Scientist: How does a binder grip a site that mixes greasy loops, rich in proline, with strands carrying positive charges? That is the problem posed by this GRAM domain-containing protein from Shewanella.

The target sequence is: MATEYIRSTHAIVHKGMARADGRLTLTEEALCFEPLNKGFGLGPYRLPLGDIIKVETYSLPPFIPEGIKVSLSDGSYRRFVMMDAQGWARLLQETLGA

The starting binder, a nanobody, is: EVQLQASGGGLVQAGGSLRLSCAASGSNSEILGWAWYRQSPGKERELVAKSYDGRITYADSVKGRFTISNDAAKNTVDLQMNSLKPEDTAVYYCNALVVYYDDGDDYLESVWGQGTQVTVSS

A model of the two together, with the target as the first chain:
Amino acid sequence: MATEYIRSTHAIVHKGMARADGRLTLTEEALCFEPLNKGFGLGPYRLPLGDIIKVETYSLPPFIPEGIKVSLSDGSYRRFVMMDAQGWARLLQETLGA
Amino acid sequence: EVQLQASGGGLVQAGGSLRLSCAASGSNSEILGWAWYRQSPGKERELVAKSYDGRITYADSVKGRFTISNDAAKNTVDLQMNSLKPEDTAVYYCNALVVYYDDGDDYLESVWGQGTQVTVSS
Repeated sequence: MATEYIRSTHAIVHKGMARADGRLTLTEEALCFEPLNKGFGLGPYRLPLGDIIKVETYSLPPFIPEGIKVSLSDGSYRRFVMMDAQGWARLLQETLGA
Repeated sequence: EVQLQASGGGLVQAGGSLRLSCAASGSNSEILGWAWYRQSPGKERELVAKSYDGRITYADSVKGRFTISNDAAKNTVDLQMNSLKPEDTAVYYCNALVVYYDDGDDYLESVWGQGTQVTVSS
């Protein structure tokens, strides 16, 4: 299961001032982020699909390129910047609706 | 809520200089990056200068003439504009990337100041 995935990409996670490069992977069960350098304290994160209530694209030009904002049932959220953010958002929305 | 106030605009002859300033006010927040935009009549806003993540970028049309700088202690950003041309005439807007600290959940916001008019005459 950890080696099976639907889609995987390089991504940057953002939390306040902090950000970290890593790999974002969607499986049948979860959206997972594995940081390249765990010393930054950002991740790993495992977001079970059942906990995700909303996925939307976002950007904050000229600073933050387009990415996704993933809202969770506990009121928290995670922000990831990656290539093809709109495709990622559609894929996640479809996976949640299935 | 962070609010931005831009100042320093005015009328200047071609070849002259102006220094714009933008001050941020607000609590429980931090500025992560600064940008200056400008808008000429009938045109879209364009990015002039950006300072973010330890990097500075400029529009090609202003490289070598304009310098962005910030003072973290004062929560200000400046735009030094030298060798001004009539083409630089525009309303200039400051823009900031702000992080707000909330118990357990920080979030980012892009905040805009009101414009300040720069007019360069021949």

Colleague: Every structure and outcome here is a prediction, with no binding measurements behind it. Residues are numbered sequentially along each chain, not by an antibody scheme. Each trial modifies the template, meaning the best design so far. At the start, the binder's three variable loops, the CDRs, and part of its framework cover the target around Gly16, Met17 and Arg19 and along the loop from Leu60 to Ile64.

Scientist: What happens with p.Leu32Thr in CDR1, plus p.Ala96Phe and p.Leu97Phe in CDR3?

Colleague: This design is expected to be a weaker binder. Thr32 still rests on the target's Met17, Phe97 keeps leucine's partners (target Leu60, Phe63 and Ile64), and position 96 stays marginal. Elsewhere, binder Ser110 gains contact with target Leu60, while binder Tyr52 loses its hydrogen bond to target Arg19. The added rings may fit poorly, but no substitution can be singled out.

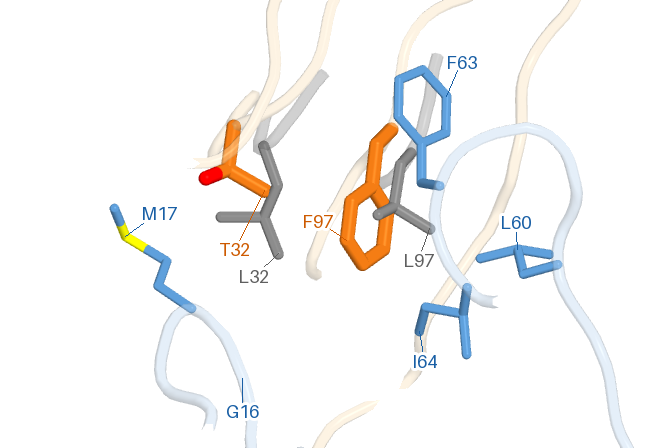
Binder p.Leu97Phe and p.Leu32Thr near target Met17, Leu60, Phe63 and Ile64, with old side chains gray, new ones orange and target residues blue. In every panel, a dashed line is a polar contact in that particular model; the discussion ignores those that don't recur across predictions.

Scientist: And p.Trp34Phe alone, in CDR1?

Colleague: It is predicted to diminish binding. Either ring only grazes the target's Phe63. Binder Leu32 gains contact with target Gly16, but binder Glu30 leaves target Met17 and the Tyr52 hydrogen bond disappears. Tryptophan may therefore support the loops from within the nanobody.

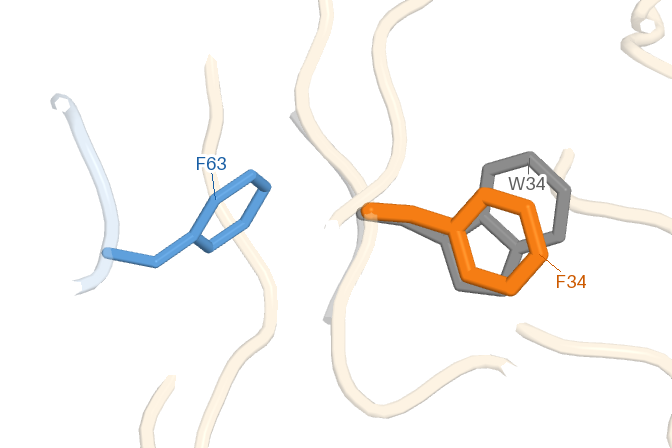
Binder p.Trp34Phe beside target Phe63.

Scientist: What about p.Asp105Met, p.Asp106Phe and p.Leu108Phe, all in CDR3?

Colleague: The predicted effect is strongly negative. In the template, Asp105 skims target Tyr77, Asp106 lies against target Gly16 and bonds to Tyr77 through its backbone, and Leu108 covers target Leu60 and Ile64. The variant cannot be placed reliably, so its contacts are unknown. Removing two acids near a basic surface is one plausible cost.

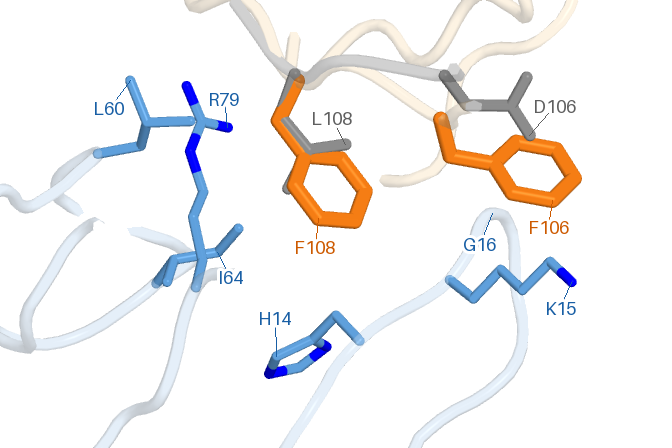
Binder p.Leu108Phe and p.Asp106Phe with target Lys15, Gly16, Leu60 and Arg79.

Scientist: How about p.Glu30Asp in CDR1, with p.Asp102Val and p.Leu108Asp in CDR3?

Colleague: Predicted binding is about the same, and the template stays. Asp108 trades leucine's hydrophobic contacts for salt bridges to the target's Arg19 and Arg79, while binder Asp53 loses its own bridge to Arg19. Those changes may cancel. Position 30 still meets target Met17, and position 102 has no lasting partner.

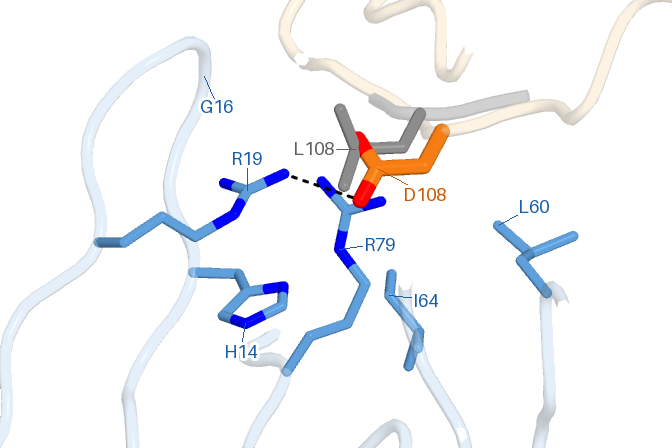
Binder p.Leu108Asp among target Arg19, Leu60, Ile64 and Arg79.

Scientist: Suppose p.Leu32Ile and p.Trp34Phe come with p.Ala96Trp?

Colleague: Together they are predicted to destabilize the complex. Ile32 keeps the contact with target Met17, and positions 34 and 96 still hardly reach target Phe63. Binder Tyr52 again loses its hydrogen bond. Since p.Trp34Phe is unfavorable alone, it may account for some of this.

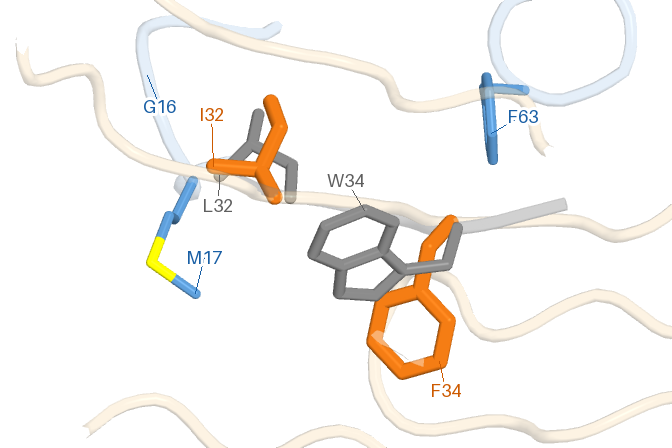
Binder p.Leu32Ile and p.Trp34Phe with target Gly16, Met17 and Phe63.

Scientist: What does p.Ser110Glu do in CDR3?

Colleague: It is predicted to be harmful. Serine only brushes the target's Leu60 and Pro61, whereas glutamate lies against Leu60. The extra contact may not repay the cost of drawing a charged group out of water beside a hydrophobic loop.

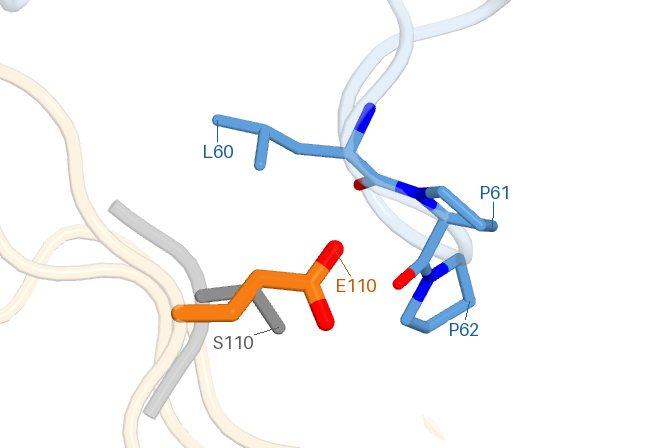
Binder p.Ser110Glu beside target Leu60, Pro61 and Pro62.

Scientist: And p.Glu30Asp, p.Asp53Tyr and p.Leu108Tyr, one in each CDR?

Colleague: This combination is predicted to boost binding and becomes the template. Tyr53 gives up aspartate's salt bridge but still leans on target Arg19, and it hydrogen-bonds to the backbone of target Met17. Tyr108 keeps target Leu60, exchanges Ile64 for Arg79, and bonds to the backbone of target Gly16. Asp30 stays on Met17. Tyrosine's pairing of ring and hydroxyl may suit this exposed backbone, though the credit cannot be divided. The binder's Tyr52 hydrogen bond vanishes here too, so its loss is a doubtful explanation for the earlier setbacks.

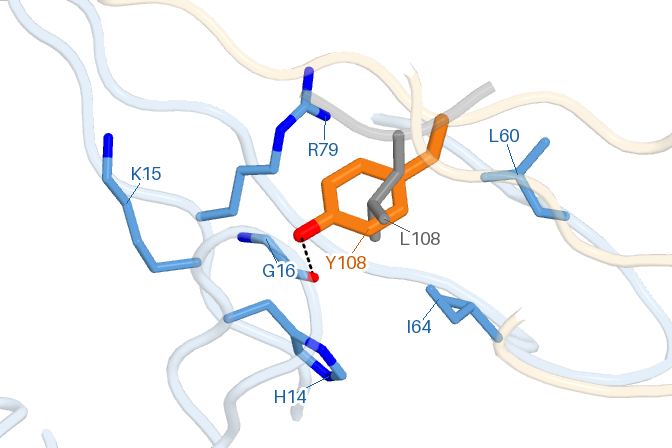
Binder p.Leu108Tyr with target Gly16, Leu60, Ile64 and Arg79.

Scientist: What comes of p.Ala35Pro in CDR1?

Colleague: A much weaker binder is expected. Alanine sits against the target's Phe63, and the proline variant has no dependable bound arrangement. Proline lacks a backbone amide hydrogen and restricts the chain, so it may distort the binder's surface here.

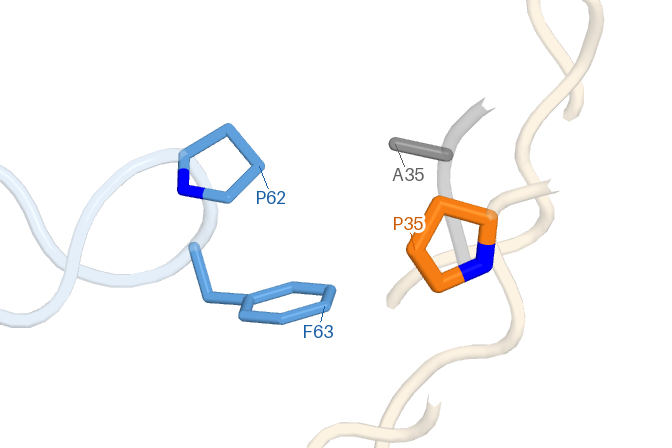
Binder p.Ala35Pro next to target Pro62 and Phe63.

Scientist: How does p.Ser110Thr fare?

Colleague: It is predicted to stabilize the complex and is carried forward. Threonine settles against the target's Leu60 and Phe63, where serine scarcely reaches the loop. Its extra methyl group probably adds hydrophobic contact without glutamate's charge. Binder Asp105 also gains a salt bridge to target Arg79.

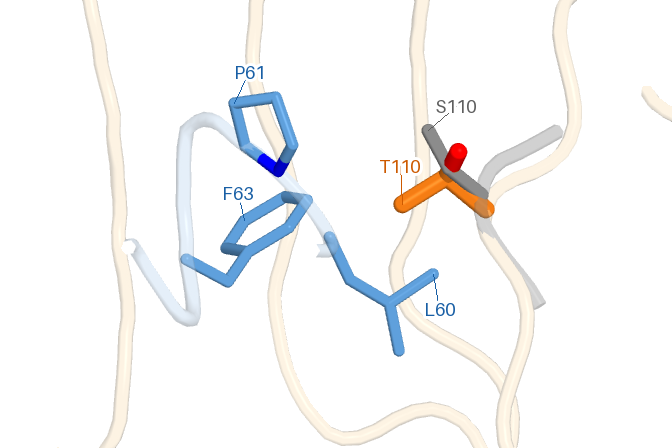
Binder p.Ser110Thr with target Leu60, Pro61 and Phe63.

Scientist: What about p.Val99Tyr, p.Asp106Trp and p.Glu109Trp in CDR3?

Colleague: They are predicted to diminish binding sharply. Tyr99 extends from target Gly16 to Met17, and Trp106 lies on target Lys15 and Gly16 but lacks aspartate's hydrogen bond to the Gly16 backbone. Position 109 remains peripheral. Binder Asp30 loses Met17, and binder Asp105 loses a bridge to target Lys69. Added bulk may be a poor exchange for negative charge and a well-placed hydrogen bond.

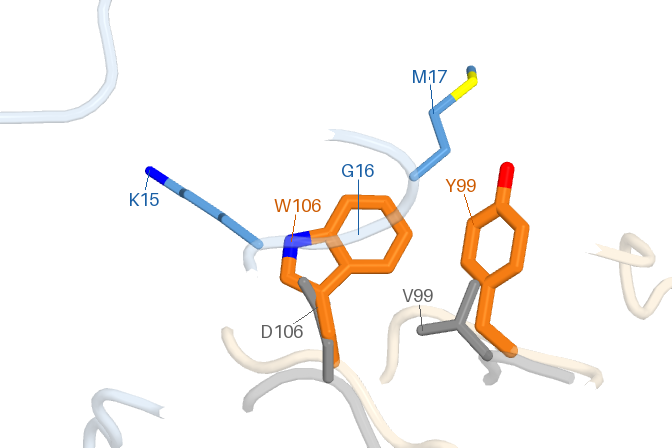
Binder p.Asp106Trp and p.Val99Tyr by target Lys15, Gly16 and Met17.

Scientist: And p.Asp102Val by itself?

Colleague: It is predicted to be harmless, with no clear benefit, so the template is unchanged. Neither residue holds on to the target. Binder Asp105 loses its bridges to target Lys69 and Arg79, which suggests that they contribute little.

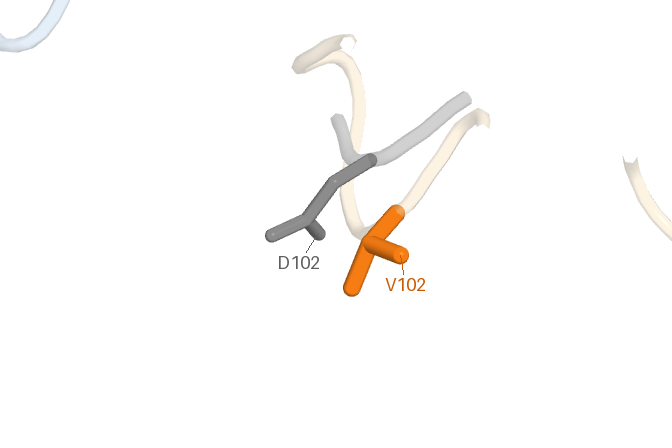
Binder p.Asp102Val, with no target residue near enough to draw.

Scientist: What follows from p.Tyr108Phe, p.Glu109Met and p.Thr110Ser?

Colleague: The complex is predicted to be greatly destabilized. Phe108 touches the target's His14, Leu60, Ile64 and Arg79, but the hydrogen bond to Gly16 is gone. Ser110 gives up threonine's hold on Leu60 and Phe63, while position 109 stays at the margin. Reversing the favorable threonine substitution probably contributes, and losing the tyrosine hydroxyl may too.

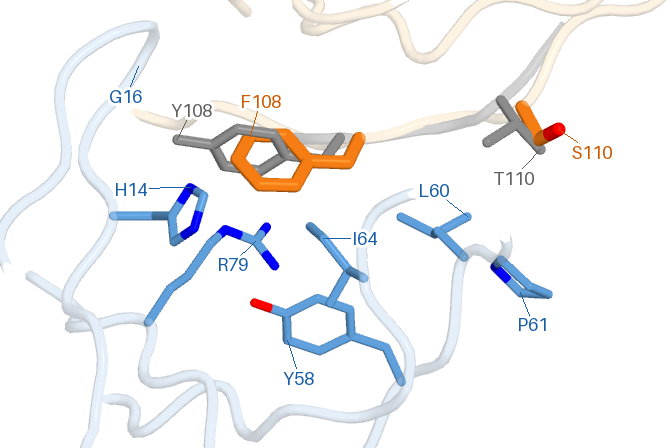
Binder p.Tyr108Phe and p.Thr110Ser with target His14, Gly16, Leu60 and Arg79.

Scientist: How about p.Leu32Glu, p.Tyr52Phe and p.Asn95Thr, spread across the CDRs?

Colleague: These are predicted to be very harmful. Glu32 still meets target Met17, Phe52 still meets target Phe63, and Thr95 makes firmer contact with Phe63 than asparagine does. Binder Tyr108 gains packing against target Gly16, and Asp105 loses its bridges. The contacts do not explain so large a drop, though a charge beside methionine could be costly.

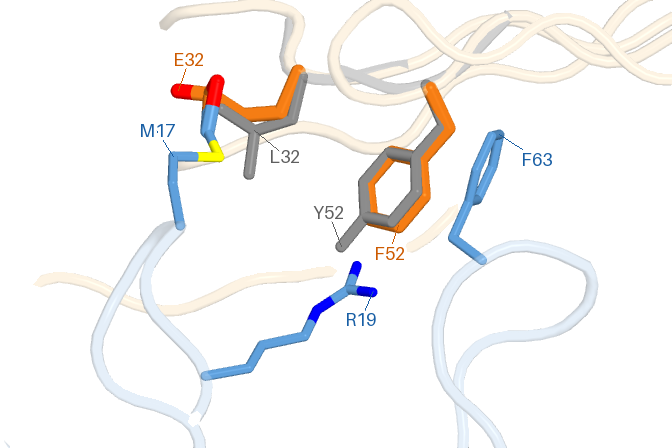
Binder p.Tyr52Phe and p.Leu32Glu near target Met17, Arg19 and Phe63, with the old binder overlaid on the new pose.

Scientist: And p.Ile56Thr in CDR2, with p.Tyr101Trp and p.Asp102Val in CDR3?

Colleague: The predicted effect is positive, and all three enter the template. Tyrosine at 101 touches target Gly16, while the broader tryptophan also covers Lys15. Binder Ala35 gains target Pro62, binder Val99 gains target Met17, and binder Asp106 forms a salt bridge with target Arg79 as Asp105 loses its bridges. Positions 56 and 102 make no persistent contact, and p.Asp102Val alone is neutral, so Trp101 is a plausible contributor, though it is not isolated.

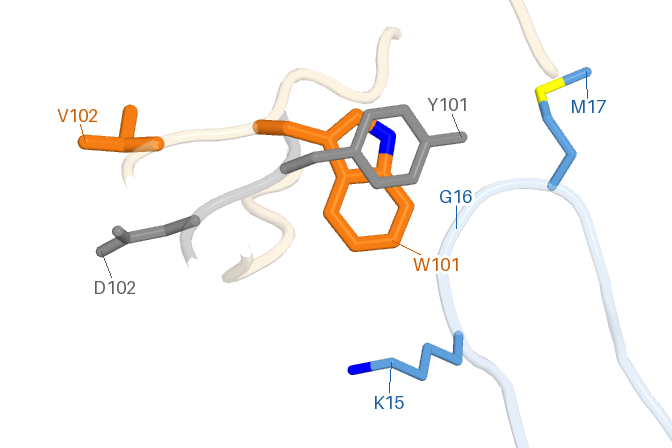
Binder p.Tyr101Trp and p.Asp102Val with target Lys15, Gly16 and Met17.

Scientist: What do p.Leu32Ile, p.Tyr53Gly and p.Val99Pro do?

Colleague: They are expected to give a far weaker binder. Ile32 stays on target Met17, but Gly53 loses tyrosine's hold on Met17 and Arg19, and Pro99 lets go of target Gly16 and Met17. The binder's Asp30 and Trp101 also disengage. Glycine and proline both alter backbone preferences, so the loops may be shifting.

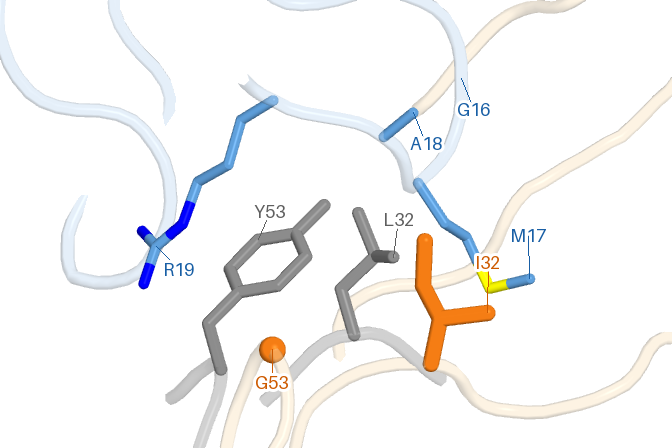
Binder p.Tyr53Gly and p.Leu32Ile near target Gly16, Met17, Ala18 and Arg19.

Scientist: What about p.Ile31Arg in CDR1, with p.Tyr53Trp and p.Val99Tyr?

Colleague: Binding is predicted to diminish greatly. Trp53 spreads over the target's Met17, Ala18 and Arg19 but loses the backbone hydrogen bond. Position 31 remains barely involved. Tyr99 keeps valine's partners, yet binder Trp101 leaves target Lys15 and Gly16, and binder Asp106 no longer packs against Gly16. A large ring at 99 may crowd its neighbors.

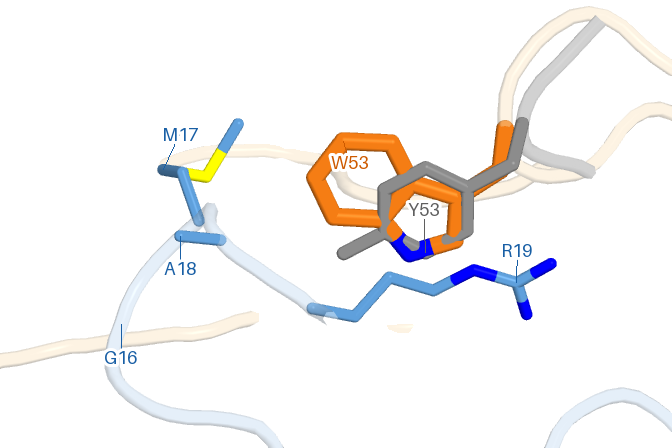
Binder p.Tyr53Trp alongside target Met17, Ala18 and Arg19.

Scientist: And p.Lys50Tyr in CDR2?

Colleague: The predicted effect is roughly neutral, and the template keeps lysine. Both side chains rest on the target's Pro62 and Phe63, but only lysine hydrogen-bonds to the Pro62 backbone. Packing by the ring may make up for that bond.

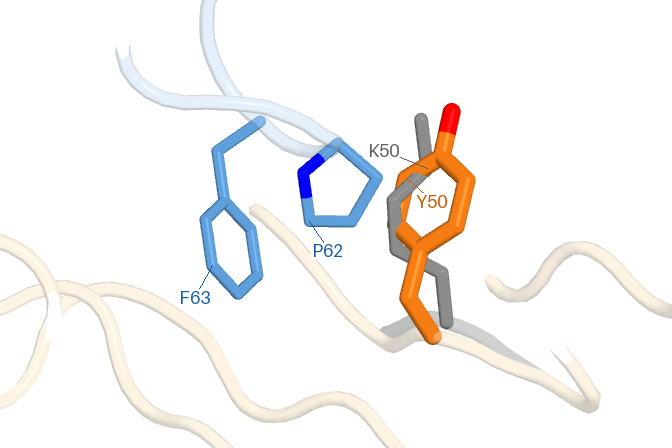
Binder p.Lys50Tyr against target Pro62 and Phe63.

Scientist: Which design comes out best overall?

Colleague: The one carrying p.Glu30Asp, p.Asp53Tyr, p.Ile56Thr, p.Tyr101Trp, p.Asp102Val, p.Leu108Tyr and p.Ser110Thr. It is expected to be a much stronger binder than the starting nanobody, and its interface is modelled with confidence.

Its sequence is: EVQLQASGGGLVQAGGSLRLSCAASGSNSDILGWAWYRQSPGKERELVAKSYYGRTTYADSVKGRFTISNDAAKNTVDLQMNSLKPEDTAVYYCNALVVYWVDGDDYYETVWGQGTQVTVSS

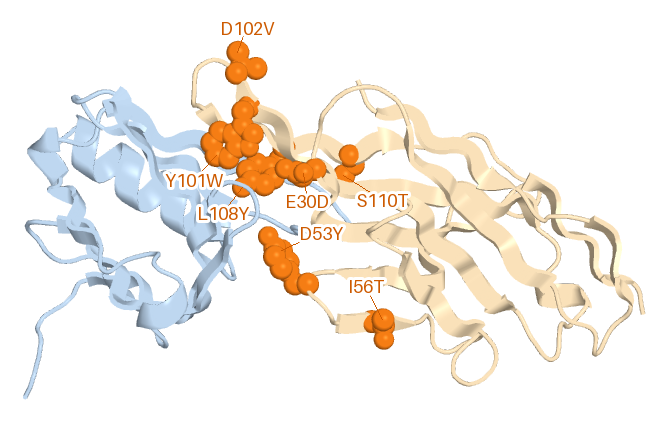
The whole final complex, with the target pale blue, the binder pale orange and side chains that differ from the start as orange spheres.

Scientist: So what does this target want from a binder?

Colleague: For the target's Leu60, Pro62 and Phe63, the predictions favor a largely hydrophobic cradle, built from binder Ala35, Tyr37, Leu47, Tyr52, Leu97 and Thr110, with lysine or tyrosine at 50. Single substitutions support threonine over serine or glutamate at 110, and tryptophan over phenylalanine at 34.

Along the target's His14 to Arg19, they favor side chains that both pack and hydrogen-bond to the backbone: binder Tyr53, Tyr108 and Asp106, the last also pairing with target Arg79. Binder Trp101 covers target Lys15 and Gly16, while Asp30, Leu32 and the compact Val99 surround target Met17.

They disfavor proline at binder position 35 and glutamate at 110. With less certainty, because those substitutions come in groups, they also disfavor bulky rings at 96, 99 or 106, and replacing Tyr53 or Tyr108 with residues that drop the hydrogen bonds to the target's backbone.